Interviewer: A tryptophan stands out on a helix of our target, a heavy-metal-associated domain protein from Planctomycetaceae, with a nanobody set against it.

The target sequence is: MNAALPTLRALCGVFLLTAATTASAAPESPATTAAPAATVITVGEMCGGCVKRIEATLNPVDGIAKVRCDIQKKTVTVWPDPQVKLSPKWLWEAMESIGKTPEKLVGPSGTFTEKPKS

The starting nanobody is: EVQLVESGGGLVQPGGSLRLSCTASGMISSIIAMGWYRQAPGNQRELAATITSLGFTTYADSVKGRFTISRDKNTVYLQMNSLKPEDTAVYYCHLLALSRPSGLRTYWGQGTQVTVSS

The two are predicted to dock like this:
Amino acid sequence: MNAALPTLRALCGVFLLTAATTASAAPESPATTAAPAATVITVGEMCGGCVKRIEATLNPVDGIAKVRCDIQKKTVTVWPDPQVKLSPKWLWEAMESIGKTPEKLVGPSGTFTEKPKS
Amino acid sequence: EVQLVESGGGLVQPGGSLRLSCTASGMISSIIAMGWYRQAPGNQRELAATITSLGFTTYADSVKGRFTISRDKNTVYLQMNSLKPEDTAVYYCHLLALSRPSGLRTYWGQGTQVTVSS
Repeated sequence: MNAALPTLRALCGVFLLTAATTASAAPESPATTAAPAATVITVGEMCGGCVKRIEATLNPVDGIAKVRCDIQKKTVTVWPDPQVKLSPKWLWEAMESIGKTPEKLVGPSGTFTEKPKS
Repeated sequence: EVQLVESGGGLVQPGGSLRLSCTASGMISSIIAMGWYRQAPGNQRELAATITSLGFTTYADSVKGRFTISRDKNTVYLQMNSLKPEDTAVYYCHLLALSRPSGLRTYWGQGTQVTVSS
């Protein structure tokens, strides 16, 4: 009775669940379509530890729906909750506090290569 | 309303030490980061040290090994050792927070003067 260990994290369940929605090979629509204008922040360097620090600090913030880091592009993308406007100054100072001073910030309020005033 | 109360500045000789403290009060739902920025005469305000709610610390290169930041609840401390004349500046407490009713805000103290002079 001490038989099979559970084995795989990458279960074929992902494929089986999508079978009922074969016509929905269509789209990652819900996430991309519902997202308001994101802010993309470019930093000087990005590593796995940097990603962990950024995501752990920003993901739980009320008003932020999602944060994604891209190590290769050296970017952090921040999506606000619906109807929330994230101050570019707040985001810049948040990144400074995490130790990742931005080089560029592009969002709904514009493009910034220095700390925004608001 | 959120308020920051700073203390601990003053005049010291080179090689001396000071300890700054800053206590945040008011309707604060969560603290994301606290720390100090400093502004020398004729210069822009720059980050000196910050600490996040998760305990991640960040220091300017010019103060590493000499300054130590720590936090106890709503109070942040900056121990400044081996002070040099170039550390002379106004030190501003900085709070990155979620507060009611204001939402995601950054707050600044009034500043405390640190003067290092022989």

Numbering runs sequentially along each chain, with no antibody scheme. How do the two meet?

Designer: All structures and outcomes here are computed, not measured, and may be mistaken. That tryptophan is the target's Trp90. The binder's CDR3 covers it and nearby Glu93, CDR2 lies along the target's Arg53, Ala56 and Ser97, and the framework touches the target's Glu96.

Interviewer: The first trial takes the binder's leucine 104 to methionine, in CDR3. What happens?

Designer: Predicted affinity rises sharply, making this the best design so far. Leucine rests on the target's Val61 and Trp90. Methionine keeps Trp90 and trades Val61 for Ile64, Leu86 and Ser87. Its longer, flexible chain probably reaches further into this largely hydrophobic patch.

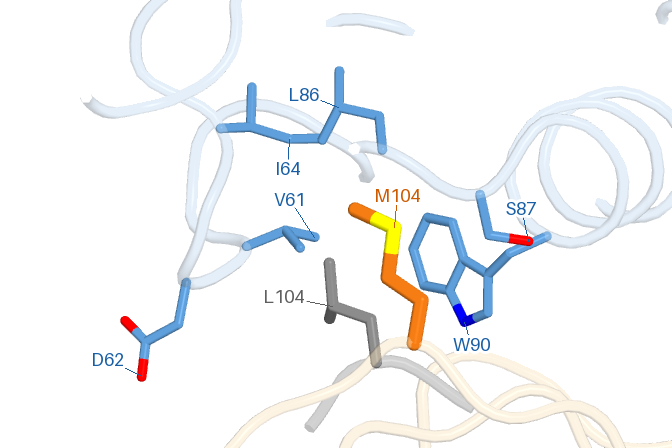
Leucine 104 to methionine near the target's Ile64, Leu86 and Trp90, with the old side chain gray, the new one orange and target residues blue. These views use one predicted model apiece and draw its polar contacts as dashes; the description keeps to bonds found in a majority of the models.

Interviewer: With Met104 kept, what about threonine 50 to isoleucine in CDR2, plus arginine 105 to alanine in CDR3?

Designer: Predicted affinity falls steeply, and the binder cannot be placed reliably. Thr50 hydrogen-bonds to the backbone of the target's Ser97, while Arg105 only grazes Trp90. Isoleucine has no hydroxyl for that bond, a plausible cause, though the two substitutions cannot be separated.

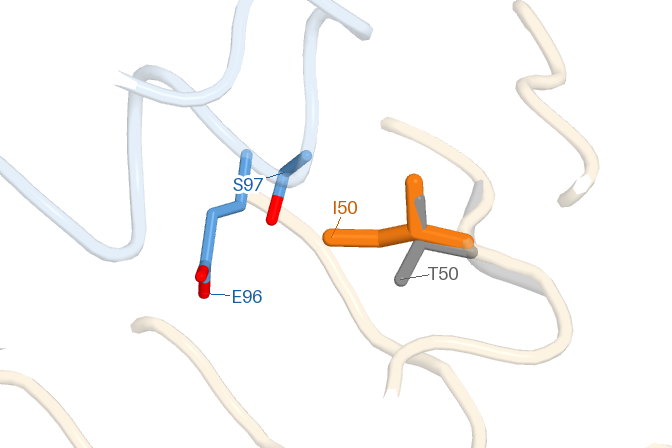
Threonine 50 to isoleucine, overlaid on the earlier pose beside the target's Glu96 and Ser97.

Interviewer: And histidine 94 to asparagine with arginine 105 to tryptophan, both in CDR3?

Designer: There is a large fall in predicted affinity. His94 packs against the target's Glu93 and hydrogen-bonds to it, whereas the smaller asparagine makes no lasting contact. Tryptophan, like arginine, merely brushes the target's Trp90, so its bulk seems to add little. Either substitution could contribute.

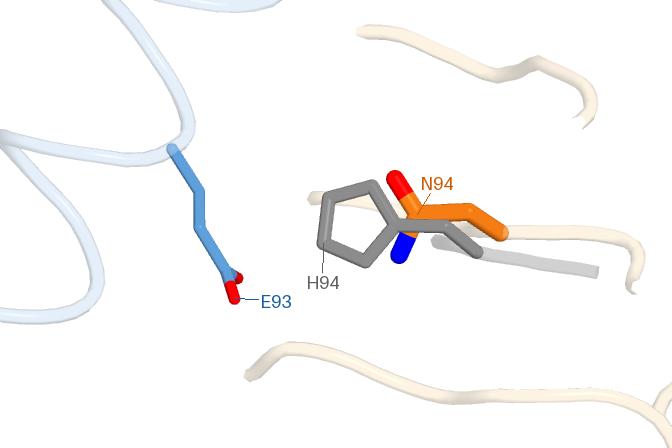
Histidine 94 to asparagine beside the target's Glu93.

Interviewer: In CDR2, what comes of phenylalanine 56 to threonine with threonine 58 to valine?

Designer: Predicted affinity falls a long way. Phe56 lies against the target's Arg53 and Ala56, but threonine reaches only Arg53. Valine at 58 touches the target's Ile98 and Gly99, yet cannot make threonine's hydrogen bonds to the Ser97 and Gly99 backbone. Both the lost ring and the lost hydroxyl may matter.

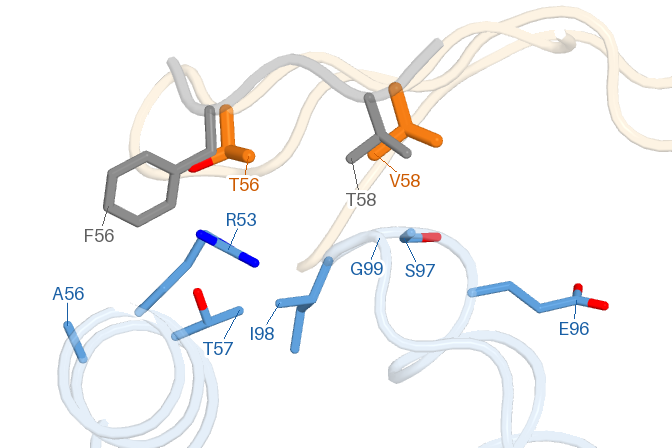
Phenylalanine 56 to threonine and threonine 58 to valine, near the target's Arg53, Ala56, Ser97 and Gly99.

Interviewer: What does threonine 52 to asparagine do in the same loop?

Designer: It makes predicted affinity fall. Threonine scarcely meets the target's Ser97, and asparagine gains a hydrogen bond to the target's Thr57. However, the binder's Thr50 loses its bond to Ser97, and framework residues Tyr37 and Leu47 stop packing on Glu96. The new bond seems to cost more than it brings.

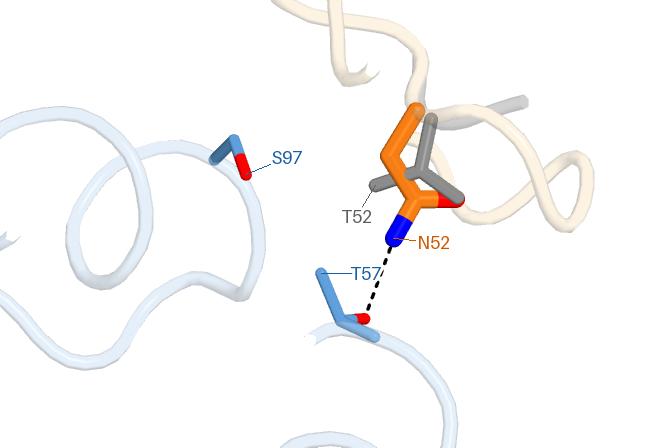
Threonine 52 to asparagine near the target's Thr57 and Ser97.

Interviewer: Next is alanine 33 to leucine in CDR1, with leucine 96 to asparagine in CDR3.

Designer: Predicted affinity falls heavily, with no dependable pose. Leu96 nestles against the target's Trp90, Glu93 and Ala94, and Ala33 sits at the edge of contact with Ser97. A polar amide may suit the first site poorly, or leucine may crowd the second.

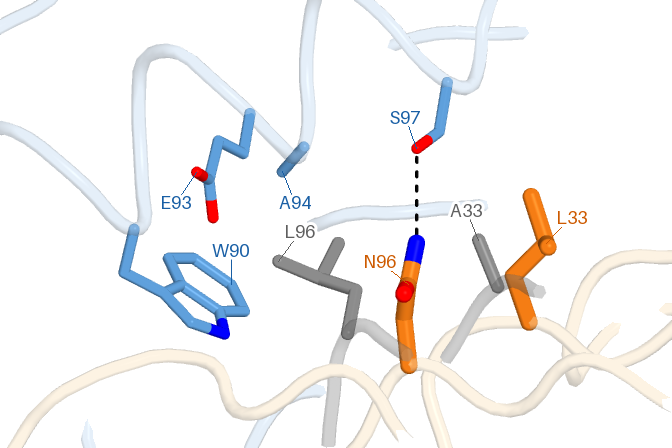
Alanine 33 to leucine and leucine 96 to asparagine, near the target's Trp90, Glu93, Ala94 and Ser97.

Interviewer: How about isoleucine 32 to leucine in CDR1 and leucine 54 to phenylalanine in CDR2?

Designer: Predicted affinity falls sharply. Residue 32 adds the target's Thr57 and Ala94 to its Trp90 contact, and residue 54 adds Thr57 and Pro60 to Ala56. Meanwhile the binder's His94 loses Glu93 altogether. Extra packing here may shift the binder and pull it away elsewhere.

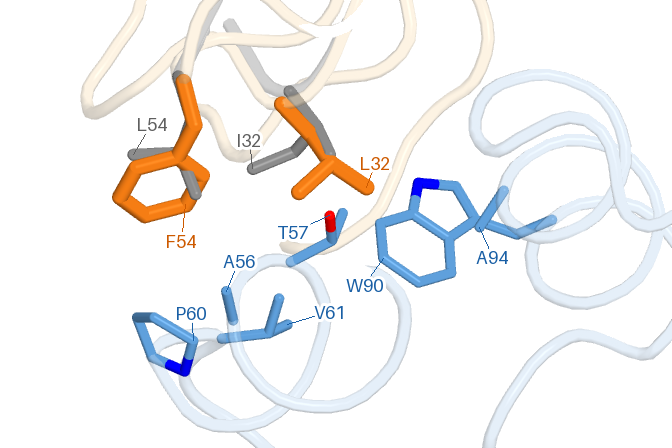
Isoleucine 32 to leucine and leucine 54 to phenylalanine, near the target's Ala56, Thr57, Pro60 and Trp90.

Interviewer: And phenylalanine 56 to histidine, alone?

Designer: Predicted affinity falls. Histidine still packs on the target's Arg53, gains a hydrogen bond to it and swaps Ala56 for Ile98. In CDR3, Leu98 lets go of Trp90 and Thr106 loses its bond to Glu93. A larger, nonpolar ring probably sits better along the arginine, which also fits the earlier threonine result.

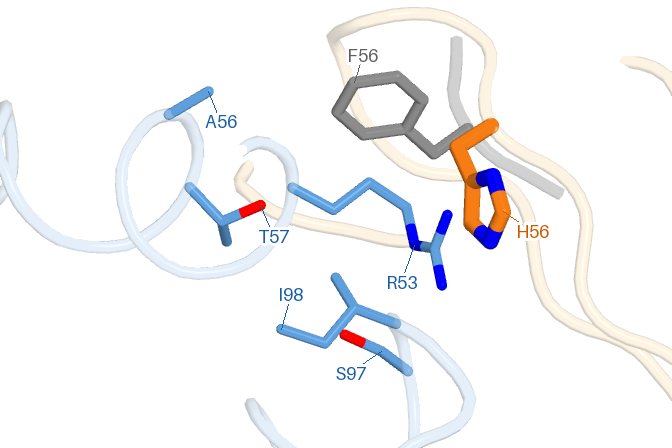
Phenylalanine 56 to histidine near the target's Arg53, Ala56 and Ile98.

Interviewer: What does threonine 50 to arginine give?

Designer: A steep fall in predicted affinity, and no trustworthy pose. Threonine fits against the target's Ser97 and bonds to its backbone. Arginine might seem a match for the target's neighbouring Glu96, but is probably too long for this spot.

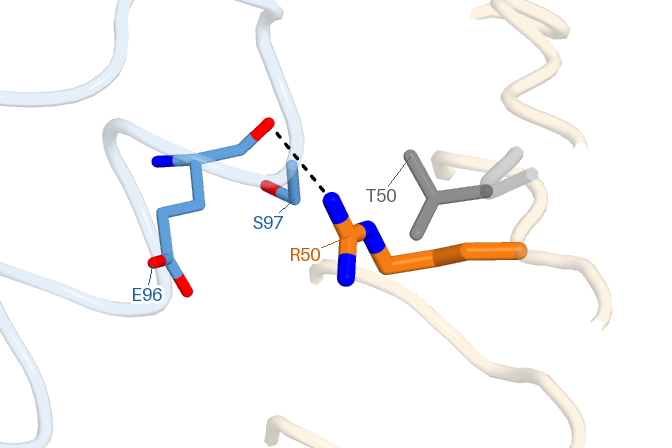
Threonine 50 to arginine beside the target's Glu96 and Ser97.

Interviewer: Then threonine 50 to glutamate, with alanine 97 to serine in CDR3?

Designer: Again predicted affinity falls far, and the pose is uncertain. The binder's Ala97 bonds to Trp90 through its backbone, which serine could in principle still do. Glutamate would replace the hydroxyl that meets the target's Ser97 and bring negative charge near Glu96. Serine may share the blame, but all three replacements suggest position 50 needs something small with a hydroxyl.

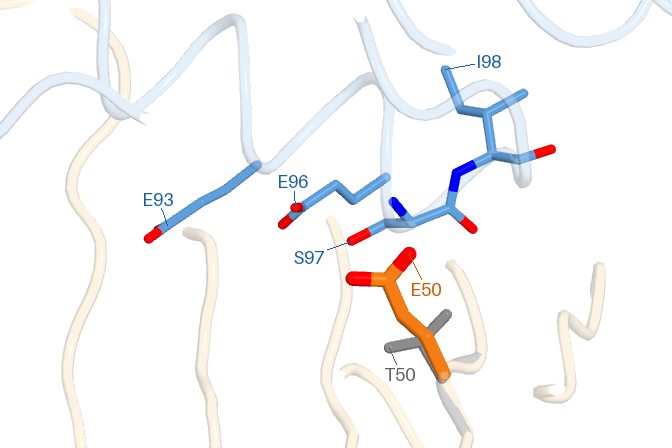
Threonine 50 to glutamate, overlaid on the earlier pose near the target's Glu93, Glu96 and Ser97.

Interviewer: How does leucine 96 to tryptophan fare?

Designer: Predicted affinity falls drastically, and no convincing complex emerges. Leucine fits against the target's Trp90, Glu93 and Ala94, where a double ring probably lacks room. Together with the asparagine variant, this suggests a site for a medium-sized hydrophobic side chain.

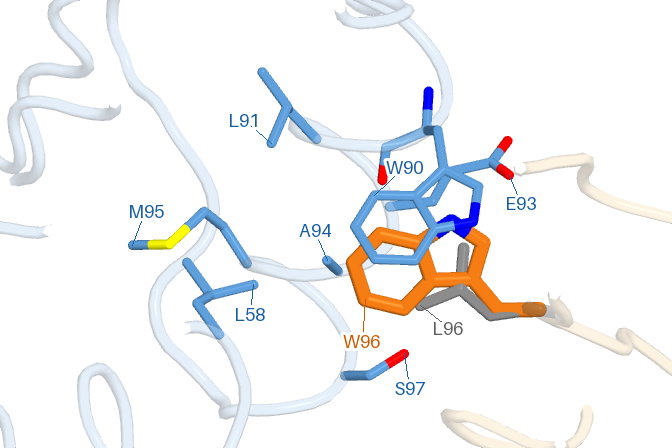
Leucine 96 to tryptophan, overlaid on the earlier pose near the target's Trp90, Glu93 and Ala94.

Interviewer: And next door, alanine 97 to phenylalanine?

Designer: Predicted affinity rises, and this becomes the best design so far. The backbone bond to the target's Trp90 persists, but the ring makes no target contact, so the contacts offer no direct explanation. It may reshape CDR3, since Arg105 gains a backbone bond to Trp90 and Met104 reaches the target's Gly63. Meanwhile the binder's Thr58 gives up its bonds to the Ser97 and Gly99 backbone.

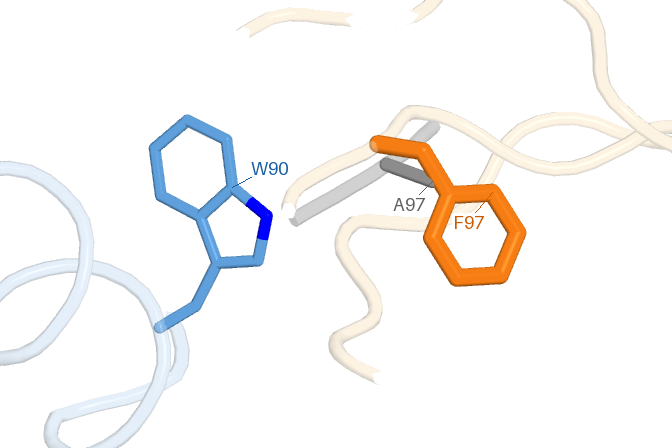
Alanine 97 to phenylalanine beside the target's Trp90.

Interviewer: Carrying Met104 and Phe97, what about threonine 58 to leucine?

Designer: The result is a fall in predicted affinity. Thr58 now hydrogen-bonds to the target's Arg53 and touches Gly99, while leucine retains only the packing. As with valine earlier, the missing hydroxyl is a likely reason.

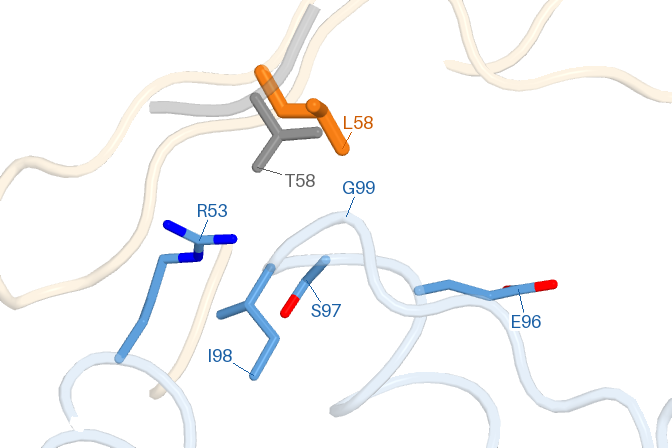
Threonine 58 to leucine near the target's Arg53 and Gly99.

Interviewer: What follows from leucine 54 to alanine in CDR2 and threonine 106 to serine in CDR3?

Designer: Predicted affinity rises, so both enter the best design so far. Alanine still touches the target's Ala56. Serine keeps the hydrogen bond to Glu93, though it stops packing on Glu93 and Trp90. Elsewhere, the binder's Thr52 bonds to the target's Thr57 and Ile32 reaches Val61, while Tyr37 loses its bond to Glu96. Smaller side chains may let the loops settle closer, but neither substitution can be credited alone.

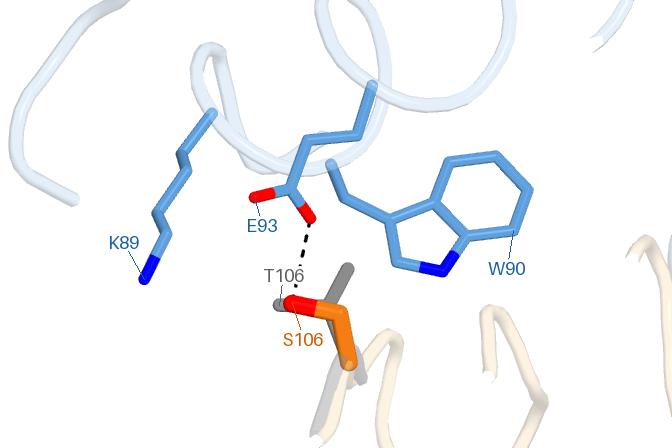
Threonine 106 to serine near the target's Lys89, Trp90 and Glu93.

Interviewer: On that design, how does the binder's threonine 57 to serine do, in CDR2?

Designer: Predicted affinity is essentially unchanged, so threonine stays. Both residues bond to the target's Arg53 through their backbone, which probably makes the methyl group unimportant.

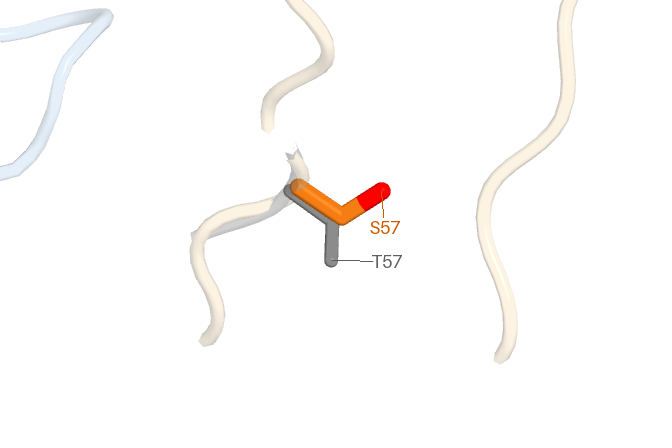
Threonine 57 to serine, with no target residue close enough to be drawn.

Interviewer: And methionine 104 to valine?

Designer: Predicted affinity falls substantially. Valine holds the target's Leu86 and Trp90 but misses Ile64. The binder's Phe97 and Leu98 also lose their hold on Trp90, and Thr52 its bond to the target's Thr57. Reach seems to matter here, since leucine, also shorter than methionine, misses Ile64 too.

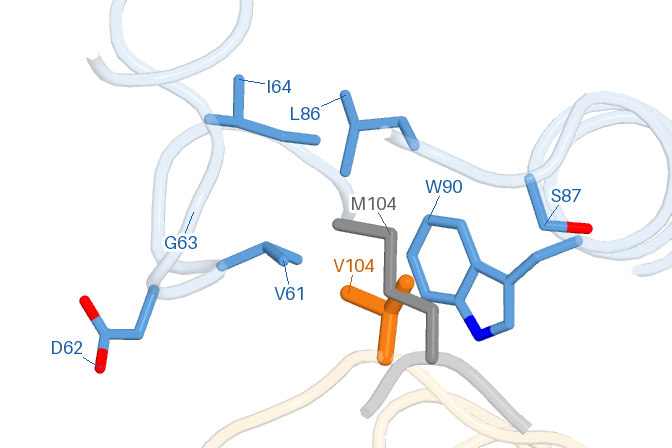
Methionine 104 to valine near the target's Ile64, Leu86 and Trp90.

Interviewer: Which design comes out best overall?

Designer: The one with Ala54, Phe97, Met104 and Ser106. Its predicted affinity is far above the start's, and its interface is modelled with confidence.

Its sequence is: EVQLVESGGGLVQPGGSLRLSCTASGMISSIIAMGWYRQAPGNQRELAATITSAGFTTYADSVKGRFTISRDKNTVYLQMNSLKPEDTAVYYCHLLFLSRPSGMRSYWGQGTQVTVSS

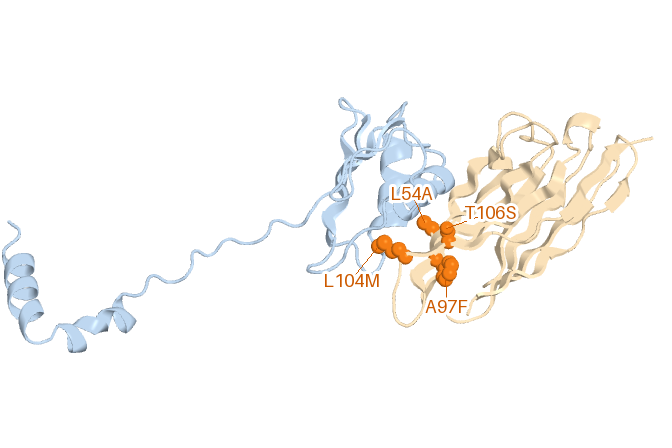
The final complex, with the target pale blue, the binder pale orange and side chains that differ from the start as orange spheres.

Interviewer: So what does this target want from a binder?

Designer: The predictions favor hydrophobic cover for the target's Trp90, from the binder's Ile32, Leu96, Leu98 and a long, flexible Met104 that also reaches Ile64 and Leu86. Phenylalanine at 97 seems to help indirectly. The target's Glu93 is met by histidine at 94 and a hydroxyl at 106. In CDR2, they favor threonine at 50 for the target's Ser97 backbone, threonine at 52 for its Thr57, and phenylalanine at 56 with threonine at 58 for its Arg53. Position 54 can be small.

They argue against larger or charged residues at 50, bulk or probably polarity at 96, shortening 104, and removing the hydroxyl at 58. They also warn against adding a contact at the expense of those already holding the interface together.